Substitutions in a minibinder against a DUF3558 protein

The surface this binder covers is a patch of strands and loops, with acidic side chains, glycines and a few exposed rings. It belongs to our target, a DUF3558 domain-containing protein from Asticcacaulis.

Target sequence: MQSAEPAGRQSRYTSLTDCTTTLSKPDEAGYRASDCPGVDGFAVQKIEADGRENLAIQPPKDRSHSLRLPEYGSGGFSALGEQIEWRGEPGASPDALIVRYKVVEKAETPERWTSYLIVASLQATPCVVAKIPPGPHQNDEARRAADDTMRCIAP

Our starting design, a helical minibinder of 85 residues: NKMSPKELLEELLSSVGGDSDTLFKEAKKIFKKYKGNETIVAPAVYALLKKYAKKNKIKLDFKMSNSQIFSLVRVFRKEVEKFEQ

In silico complex, binder last:
Amino acid sequence: MQSAEPAGRQSRYTSLTDCTTTLSKPDEAGYRASDCPGVDGFAVQKIEADGRENLAIQPPKDRSHSLRLPEYGSGGFSALGEQIEWRGEPGASPDALIVRYKVVEKAETPERWTSYLIVASLQATPCVVAKIPPGPHQNDEARRAADDTMRCIAP
Amino acid sequence: NKMSPKELLEELLSSVGGDSDTLFKEAKKIFKKYKGNETIVAPAVYALLKKYAKKNKIKLDFKMSNSQIFSLVRVFRKEVEKFEQ
């Protein structure tokens, strides 16, 4: 028997790999901007600049907001996973999202990535509220952070 | 004075010699596996080049910037494409 999840919270998933490139400057350190699928009128832009990937989120009837993901990395290479997990109450707009964020911690070993889960709140101005390190219950920890009321964290 | 990415690559490929076929085949696998994701491709290919540099006692700058790594990998990709001819 599966353990019961807390009633009322749902996840939906959208792709970060099925995106439409809107600007590409490969000779400028691989610069690229892409529009990716969102949910419920949220627009998503994925940006790669100098080997560091980022997301900008535009809530319905609002302006686009950078999550400033590179500031939560090492300054070296950092990359998003393949999807966004959108969390919220059933029938309502999402109030949080979770994305995988892989960070090369040491320039000496660029093949070694630490695979974090980044949690962002969508309840007000989108912002990062948790950076969950790898561990046996990483997904559960990220979902708990997404389901709690969280303050923006400093990088 | 540091060597340019092109100069470093030329020295490495010269030193690798006959093992260059194996190096190019390994690089092609990375290019194929991560097609379209240059943020993953660049550090992976750089790690591969570091492996071969170490085997051949060529010093690569282990503190290269992301931009320098992109430049090196871009030049190397062109060499891999020539190898297919």
């Amino acid at each position: 028997m599966q353990s019961a999840e807390p009633a009322g919270r749902q996840s939906r998933y959208t792709s970060l790999t099925d995106c439409t490139t809107t600007l590409s400057k490969p000779d400028e350190a691989g610069y690229r901007a892409s529009d990716c699928p969102g949910v419920d009128g949220f627009a998503v832009q994925k940006i790669e600049a100098d080997g560091r990937e980022n997301l900008a989120i535009q809530p319905p009837k609002d302006r686009s907001h950078s999550l400033r993901l590179p500031e939560y990395g090492s300054g070296g290479f950092s990359a998003l996973g393949e999807q966004i997990e959108w969390r919220g109450e059933p029938g309502a707009s999402p109030d949080a999202l979770i994305v995988r964020y892989k960070v090369v911690e040491k320039a000496e070993t660029p093949e070694r990535w630490t695979s974090y889960l980044i949690v962002a709140s969508l309840q007000a101005t989108p912002c990062v509220v948790a950076k969950i390190p790898p561990g046996p219950h990483q997904n559960d920890e990220a979902r708990r952070a997404a389901d709690d009321t969280m303050r923006c964290i400093a990088p | 004075n540091k060597m340019s990415p092109k100069e470093l690559l030329e020295e490495l490929l010269s030193s690798v010699g006959g093992d260059s076929d194996t190096l190019f085949k390994e690089a092609k696998k990375i290019f194929k596996k991560y097609k379209g994701n240059e943020t993953i491709v660049a550090p992976a290919v750089y790690a591969l080049l570091k492996k071969y540099a170490k085997k051949n006692k060529i010093k690569l700058d282990f503190k290269m910037s992301n931009s320098q790594i992109f430049s090196l990998v871009r030049v190397f990709r062109k060499e891999v494409e020539k190898f297919e001819q």

Every structure and outcome here is a computed prediction, untested at the bench. Each candidate carries substitutions in the binder and is compared with the parent, the best design so far.

Which direction does binding move with p.Pro43Ala, p.Ser67Thr, p.Ile69Ala and p.Phe70Glu? Prediction: sharply downward. In the parent, Pro43, Ile69 and Phe70 all rest against target Phe77, while the backbone of binder Ser67 hydrogen-bonds to target Asp50. The candidate cannot be placed reliably. Stripping cover from Phe77 and bringing a negative charge near Asp50 may both hurt.

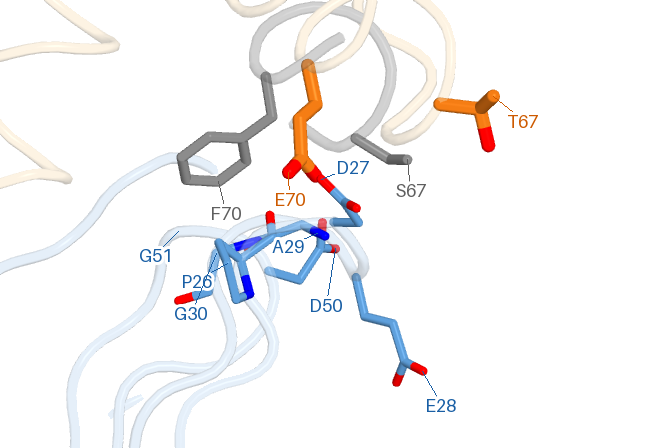
Binder p.Phe70Glu and p.Ser67Thr laid onto the parent's pose near target Ala29, Asp50 and Gly51, with old side chains gray, new ones orange and target residues blue. Dashes in these pictures mark polar contacts in a single prediction; a bond that most other predictions lack is treated as absent in the text.

Can you tell me how binding shifts, if at all, with p.Leu8Val and p.Pro43Ala? Prediction: it shifts downward. Binder position 8, in helix 1, has no steady target contact. In helix 3, Ala43 keeps proline's contacts with target Phe77 and Trp113 but loses Pro110, and binder Thr39 and Ile40 also lose some packing.

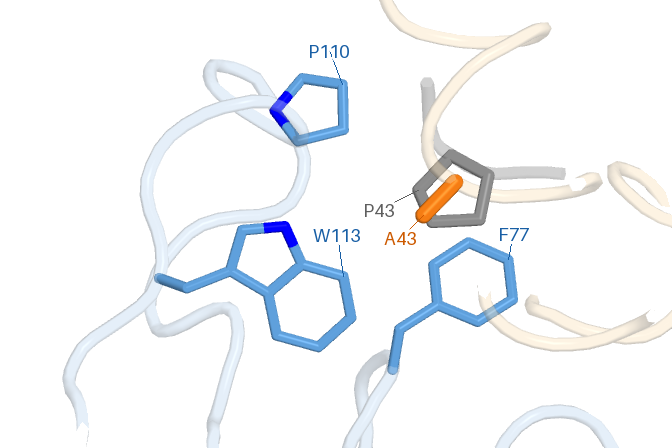
Binder p.Pro43Ala with target Phe77, Pro110 and Trp113.

Do p.Glu38Arg, p.Pro43Val and p.Ile69Tyr help or harm binding? Prediction: they harm it greatly. No dependable pose emerges. Binder Glu38 only grazes target Glu48, whereas the other two positions meet target Phe77, so a branched valine or bulky tyrosine may crowd that ring.

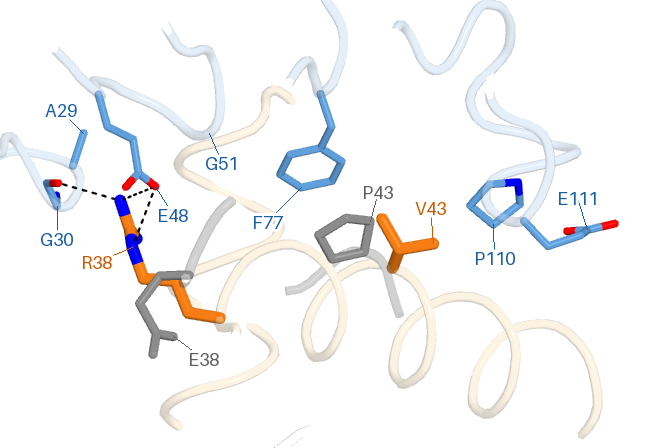
Binder p.Pro43Val and p.Glu38Arg with target Glu48, Phe77 and Pro110.

Which way does binding go with p.Asn37Lys, p.Thr39Ile, p.Pro43Ala and p.Lys50Met? Prediction: upward, and this becomes the parent. In a binder loop, Asn37 scarcely reaches target Glu53, but Lys37 forms a salt bridge with target Glu82. In helix 3, Ile39 gives up threonine's hydrogen bond to target Glu48 and lies across Glu48, Gly51, Arg52, Glu53 and Phe77. Binder Met50 trades a hydrogen bond to the backbone of target Glu108 for packing against Glu108 and Pro110, and binder Ala43 this time keeps all of proline's partners. Charge pairing and nonpolar cover plausibly help, but no single substitution can take the credit.

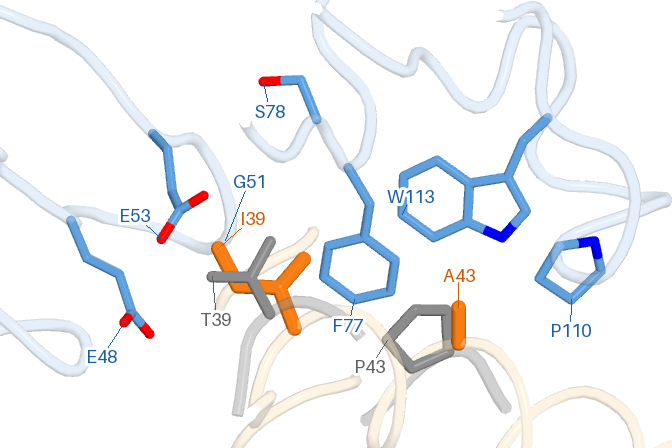
Binder p.Thr39Ile and p.Pro43Ala with target Glu48, Glu53, Phe77 and Trp113.

How does binding shift, if at all, with p.Met50Arg, p.Asn66Ser and p.Ile69Gln? Prediction: far downward, with no trustworthy pose. The parent's Asn66, in helix 4, hydrogen-bonds to the target backbone at Asp50 and Gly75, and serine may be too short to do so. The other substitutions put polar groups where nonpolar ones cover target Pro110 and Phe77.

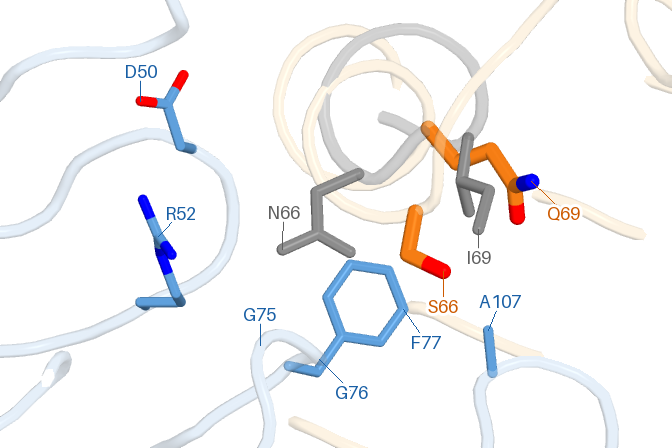
Binder p.Asn66Ser and p.Ile69Gln with target Asp50, Gly75, Gly76 and Phe77.

Plainly, do p.Glu38Arg and p.Tyr46Leu help or harm? Prediction: neither, really, so the parent stays. Binder Arg38 gains a salt bridge with target Glu48 but sits against the like charge of target Arg32, perhaps cancelling the benefit. Binder Leu46 meets target Pro110 as tyrosine does, while binder Asn66 loses touch with target Gly75 and Gly76.

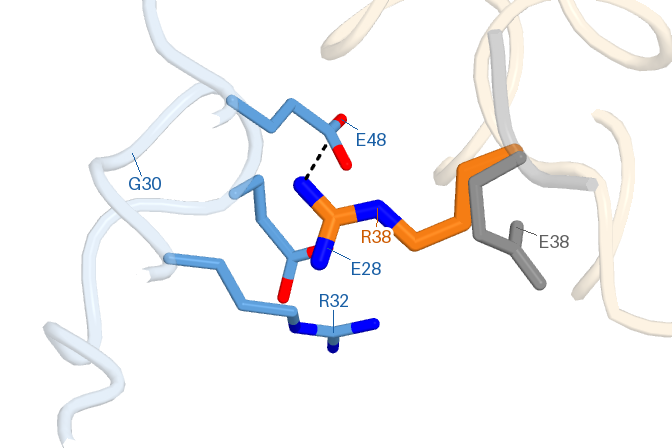
Binder p.Glu38Arg with target Arg32 and Glu48.

Which direction does binding move with p.Lys37Ile, p.Ile39Leu, p.Ala43Ser and p.Phe70Tyr? Prediction: steeply downward. The candidate's placement is uncertain, so we reason from the parent. Isoleucine cannot keep the salt bridge to target Glu82, leucine reshapes a broad contact, and serine brings a hydroxyl among target Phe77, Pro110 and Trp113. Any of these could contribute.

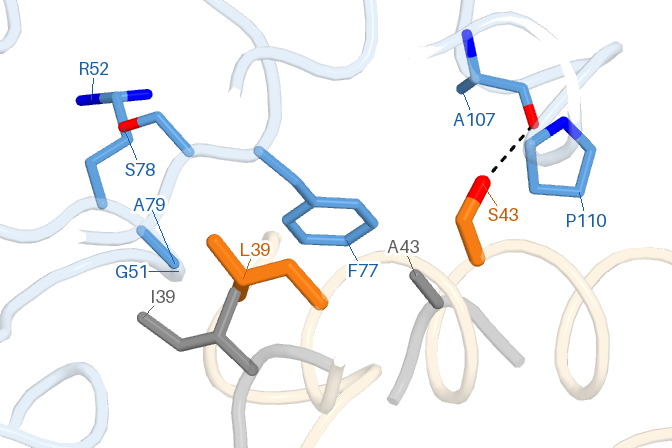
Binder p.Ile39Leu and p.Ala43Ser with target Gly51, Phe77 and Pro110.

What shift, if any, follows p.Lys37Asn, p.Ala43Leu and p.Lys63Asn? Prediction: a large one downward, without a convincing pose. Lys63, in a binder loop, has no regular target partner. Likelier causes are losing the charge that pairs with target Glu82 and forcing leucine into alanine's space beside target Phe77 and Trp113.

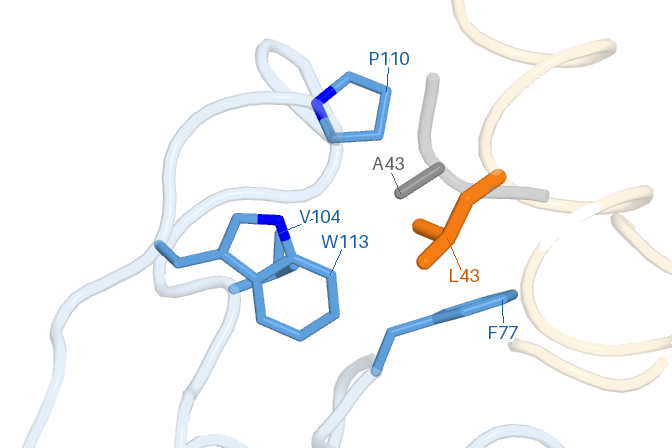
Binder p.Ala43Leu with target Phe77, Val104, Pro110 and Trp113.

Does p.Ile40Gln help or harm binding? Prediction: it helps, and is carried forward. Both side chains, in helix 3, merely brush target Ala79, Lys102 and Trp113, so the contacts do not explain the gain. A polar residue may simply suit this edge of the interface.

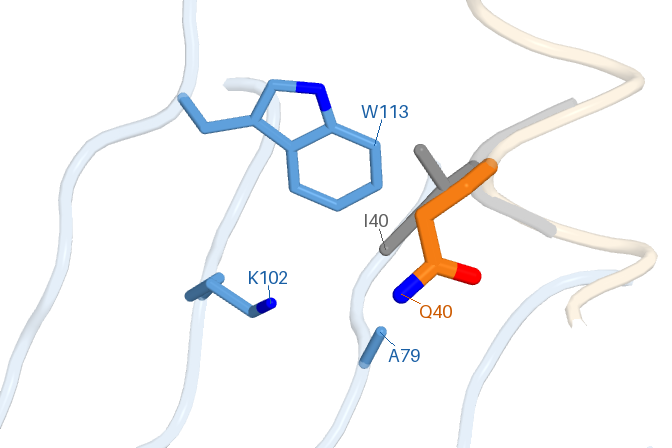
Binder p.Ile40Gln with target Ala79, Lys102 and Trp113.

Where does binding go with p.Lys51Arg, p.Ile69Thr and p.Phe76Leu? Prediction: downward. Binder positions 51 and 76 make no lasting target contact. Thr69 still meets target Phe77 but, being smaller and more polar, may cover it less well. Binder Phe62, Asn66 and Phe70 also lose packing against target Glu108, Gly76 and Phe77, respectively.

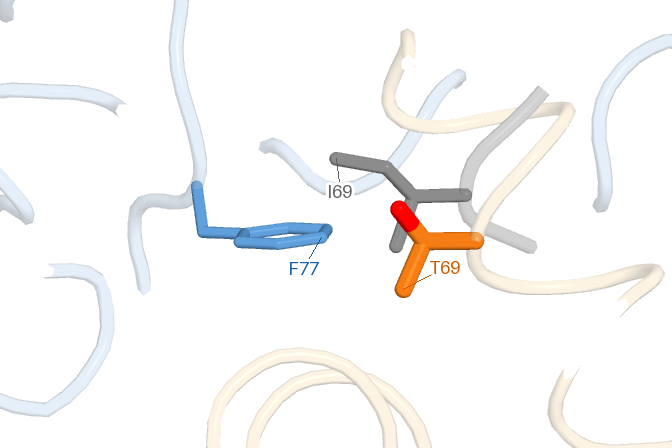
Binder p.Ile69Thr with target Phe77.

Can you say how binding shifts, if at all, with p.Leu8Val alone? Prediction: it doesn't appreciably, and we keep leucine. Neither side chain engages the target. This hints that p.Pro43Ala lies behind the loss when the two are paired, although the parent there is different.

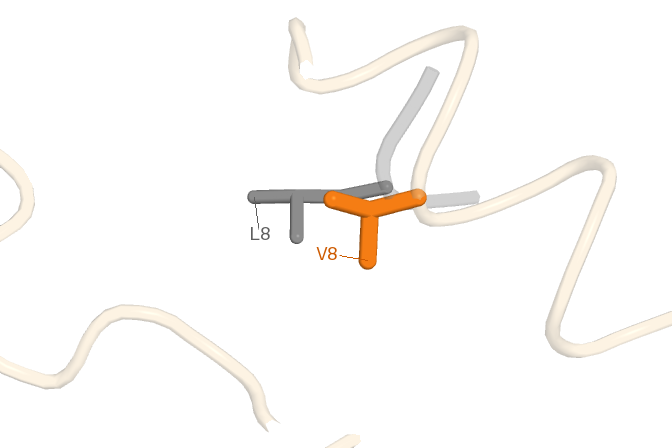
Binder p.Leu8Val, with no target residue near enough to draw.

Is p.Tyr46Gly a help or a harm? Prediction: a harm. Binder Tyr46 leans on target Pro110, which glycine hardly reaches. The lost packing probably matters, and glycine's flexibility may also weaken helix 3.

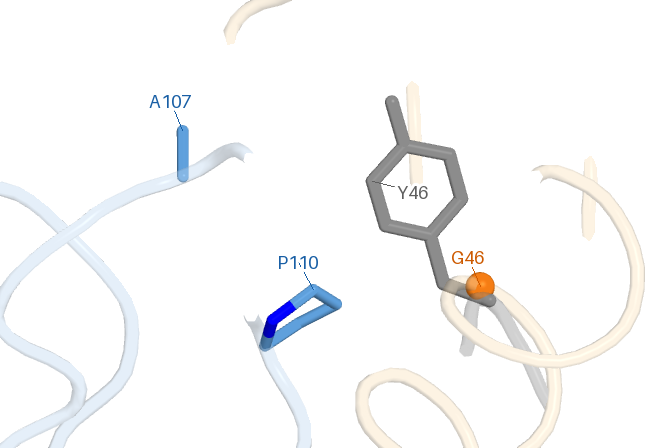
Binder p.Tyr46Gly with target Ala107 and Pro110.

Which direction does binding move with p.Ile39Asn and p.Arg74Lys? Prediction: downward. Binder Asn39 hydrogen-bonds to the target backbone at Gly51 and Ser78, but retains only Gly51 among isoleucine's packing partners. Binder position 74 loses a faint contact with target Pro26, while binder Gln40 settles against target Ala79 and Trp113. The new contacts apparently fail to repay the loss of isoleucine's broad fit.

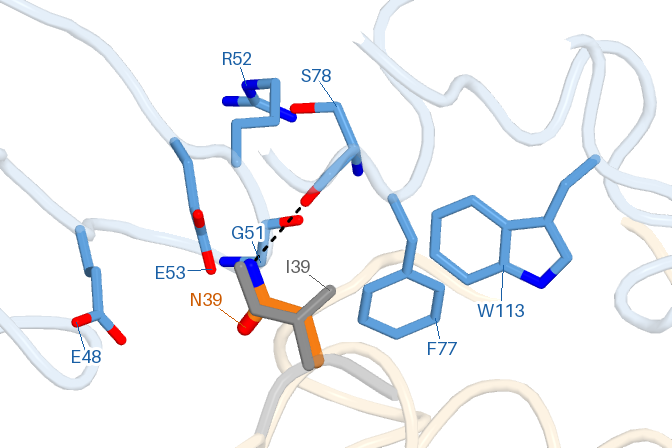
Binder p.Ile39Asn with target Gly51, Phe77 and Ser78.

How does binding shift, if at all, with p.Tyr46Leu, p.Phe70Ile and p.Phe76Leu? Prediction: it shifts upward, and all three enter the parent. Leu46 keeps the contact with target Pro110, Ile70 only skims the surface where phenylalanine presses on target Gly51 and Phe77, and binder Leu76 has no steady partner. Binder Ser67 gains packing with target Ala29, and binder Arg74 a hydrogen bond to the backbone of target Pro26, while binder Ala47 and Phe62 release target Glu111 and Glu108. The binder may seat itself differently, but these mixed changes offer no clear cause.

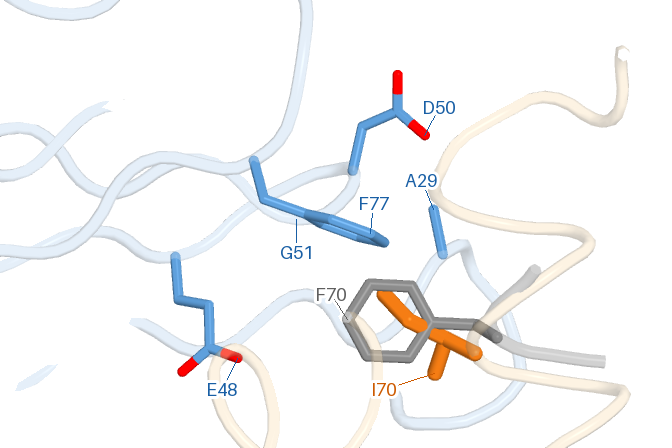
Binder p.Phe70Ile with target Ala29, Asp50, Gly51 and Phe77.

Do p.Ser67Arg and p.Gln68Glu help or harm? Prediction: they help, and both are kept. In helix 4, Arg67 preserves serine's contact with target Ala29 and its backbone hydrogen bond to target Asp50; position 68 still has no steady contact. Binder Asn66 moves a hydrogen bond from the backbone of target Gly75 to that of Gly76. Arginine may suit the acidic surroundings, though no new salt bridge appears.

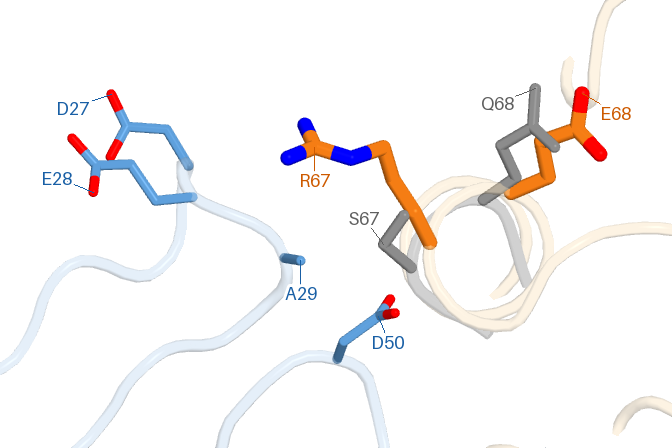
Binder p.Ser67Arg and p.Gln68Glu with target Asp27, Glu28, Ala29 and Asp50.

Which way does binding move with p.Leu49Met? Prediction: nowhere; it stays about flat, and the parent stands. This helix 3 position has no consistent target contact with either side chain, and the swap is chemically mild.

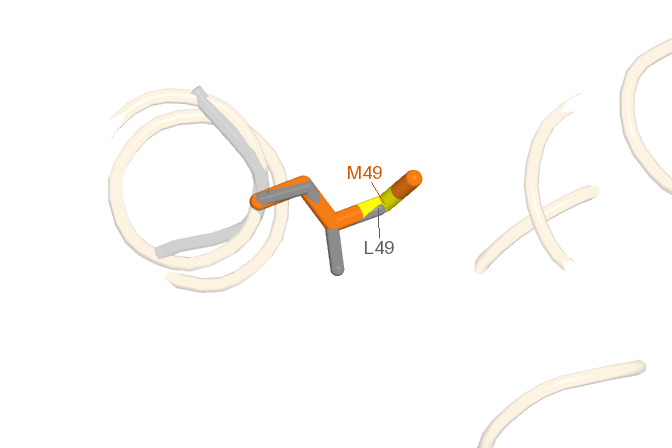
Binder p.Leu49Met, with no target residue close enough to show.

The best design therefore carries p.Asn37Lys, p.Thr39Ile, p.Ile40Gln, p.Pro43Ala, p.Tyr46Leu, p.Lys50Met, p.Ser67Arg, p.Gln68Glu, p.Phe70Ile and p.Phe76Leu. It is predicted to bind far better than the start, through a confidently modelled interface.

Its sequence: NKMSPKELLEELLSSVGGDSDTLFKEAKKIFKKYKGKEIQVAAAVLALLMKYAKKNKIKLDFKMSNREIISLVRVLRKEVEKFEQ

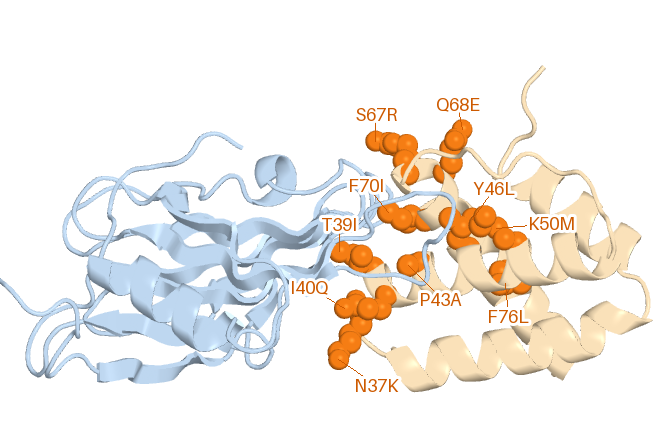
The whole final complex, with the target pale blue, the binder pale orange and side chains that differ from the start as orange spheres.

So what does this target want? The predictions favor snug nonpolar cover around target Phe77, Pro110 and Trp113. On the binder, that means isoleucine at 39 and 69, small alanines at 42 and 43, a substantial side chain such as leucine or tyrosine at 46, and methionine at 50. Around this core they favor polar residues: binder Lys37 paired with target Glu82, binder Asn66 bonded to the target backbone, the backbone of binder Arg67 holding target Asp50, and glutamine at binder position 40.

They disfavor glycine at binder position 46, and candidates with larger side chains in place of alanine at 43, asparagine at 39, serine at 66, or a small, polar or aromatic residue at 69. Most of these preferences come from grouped substitutions, so they remain inferences about what each position needs.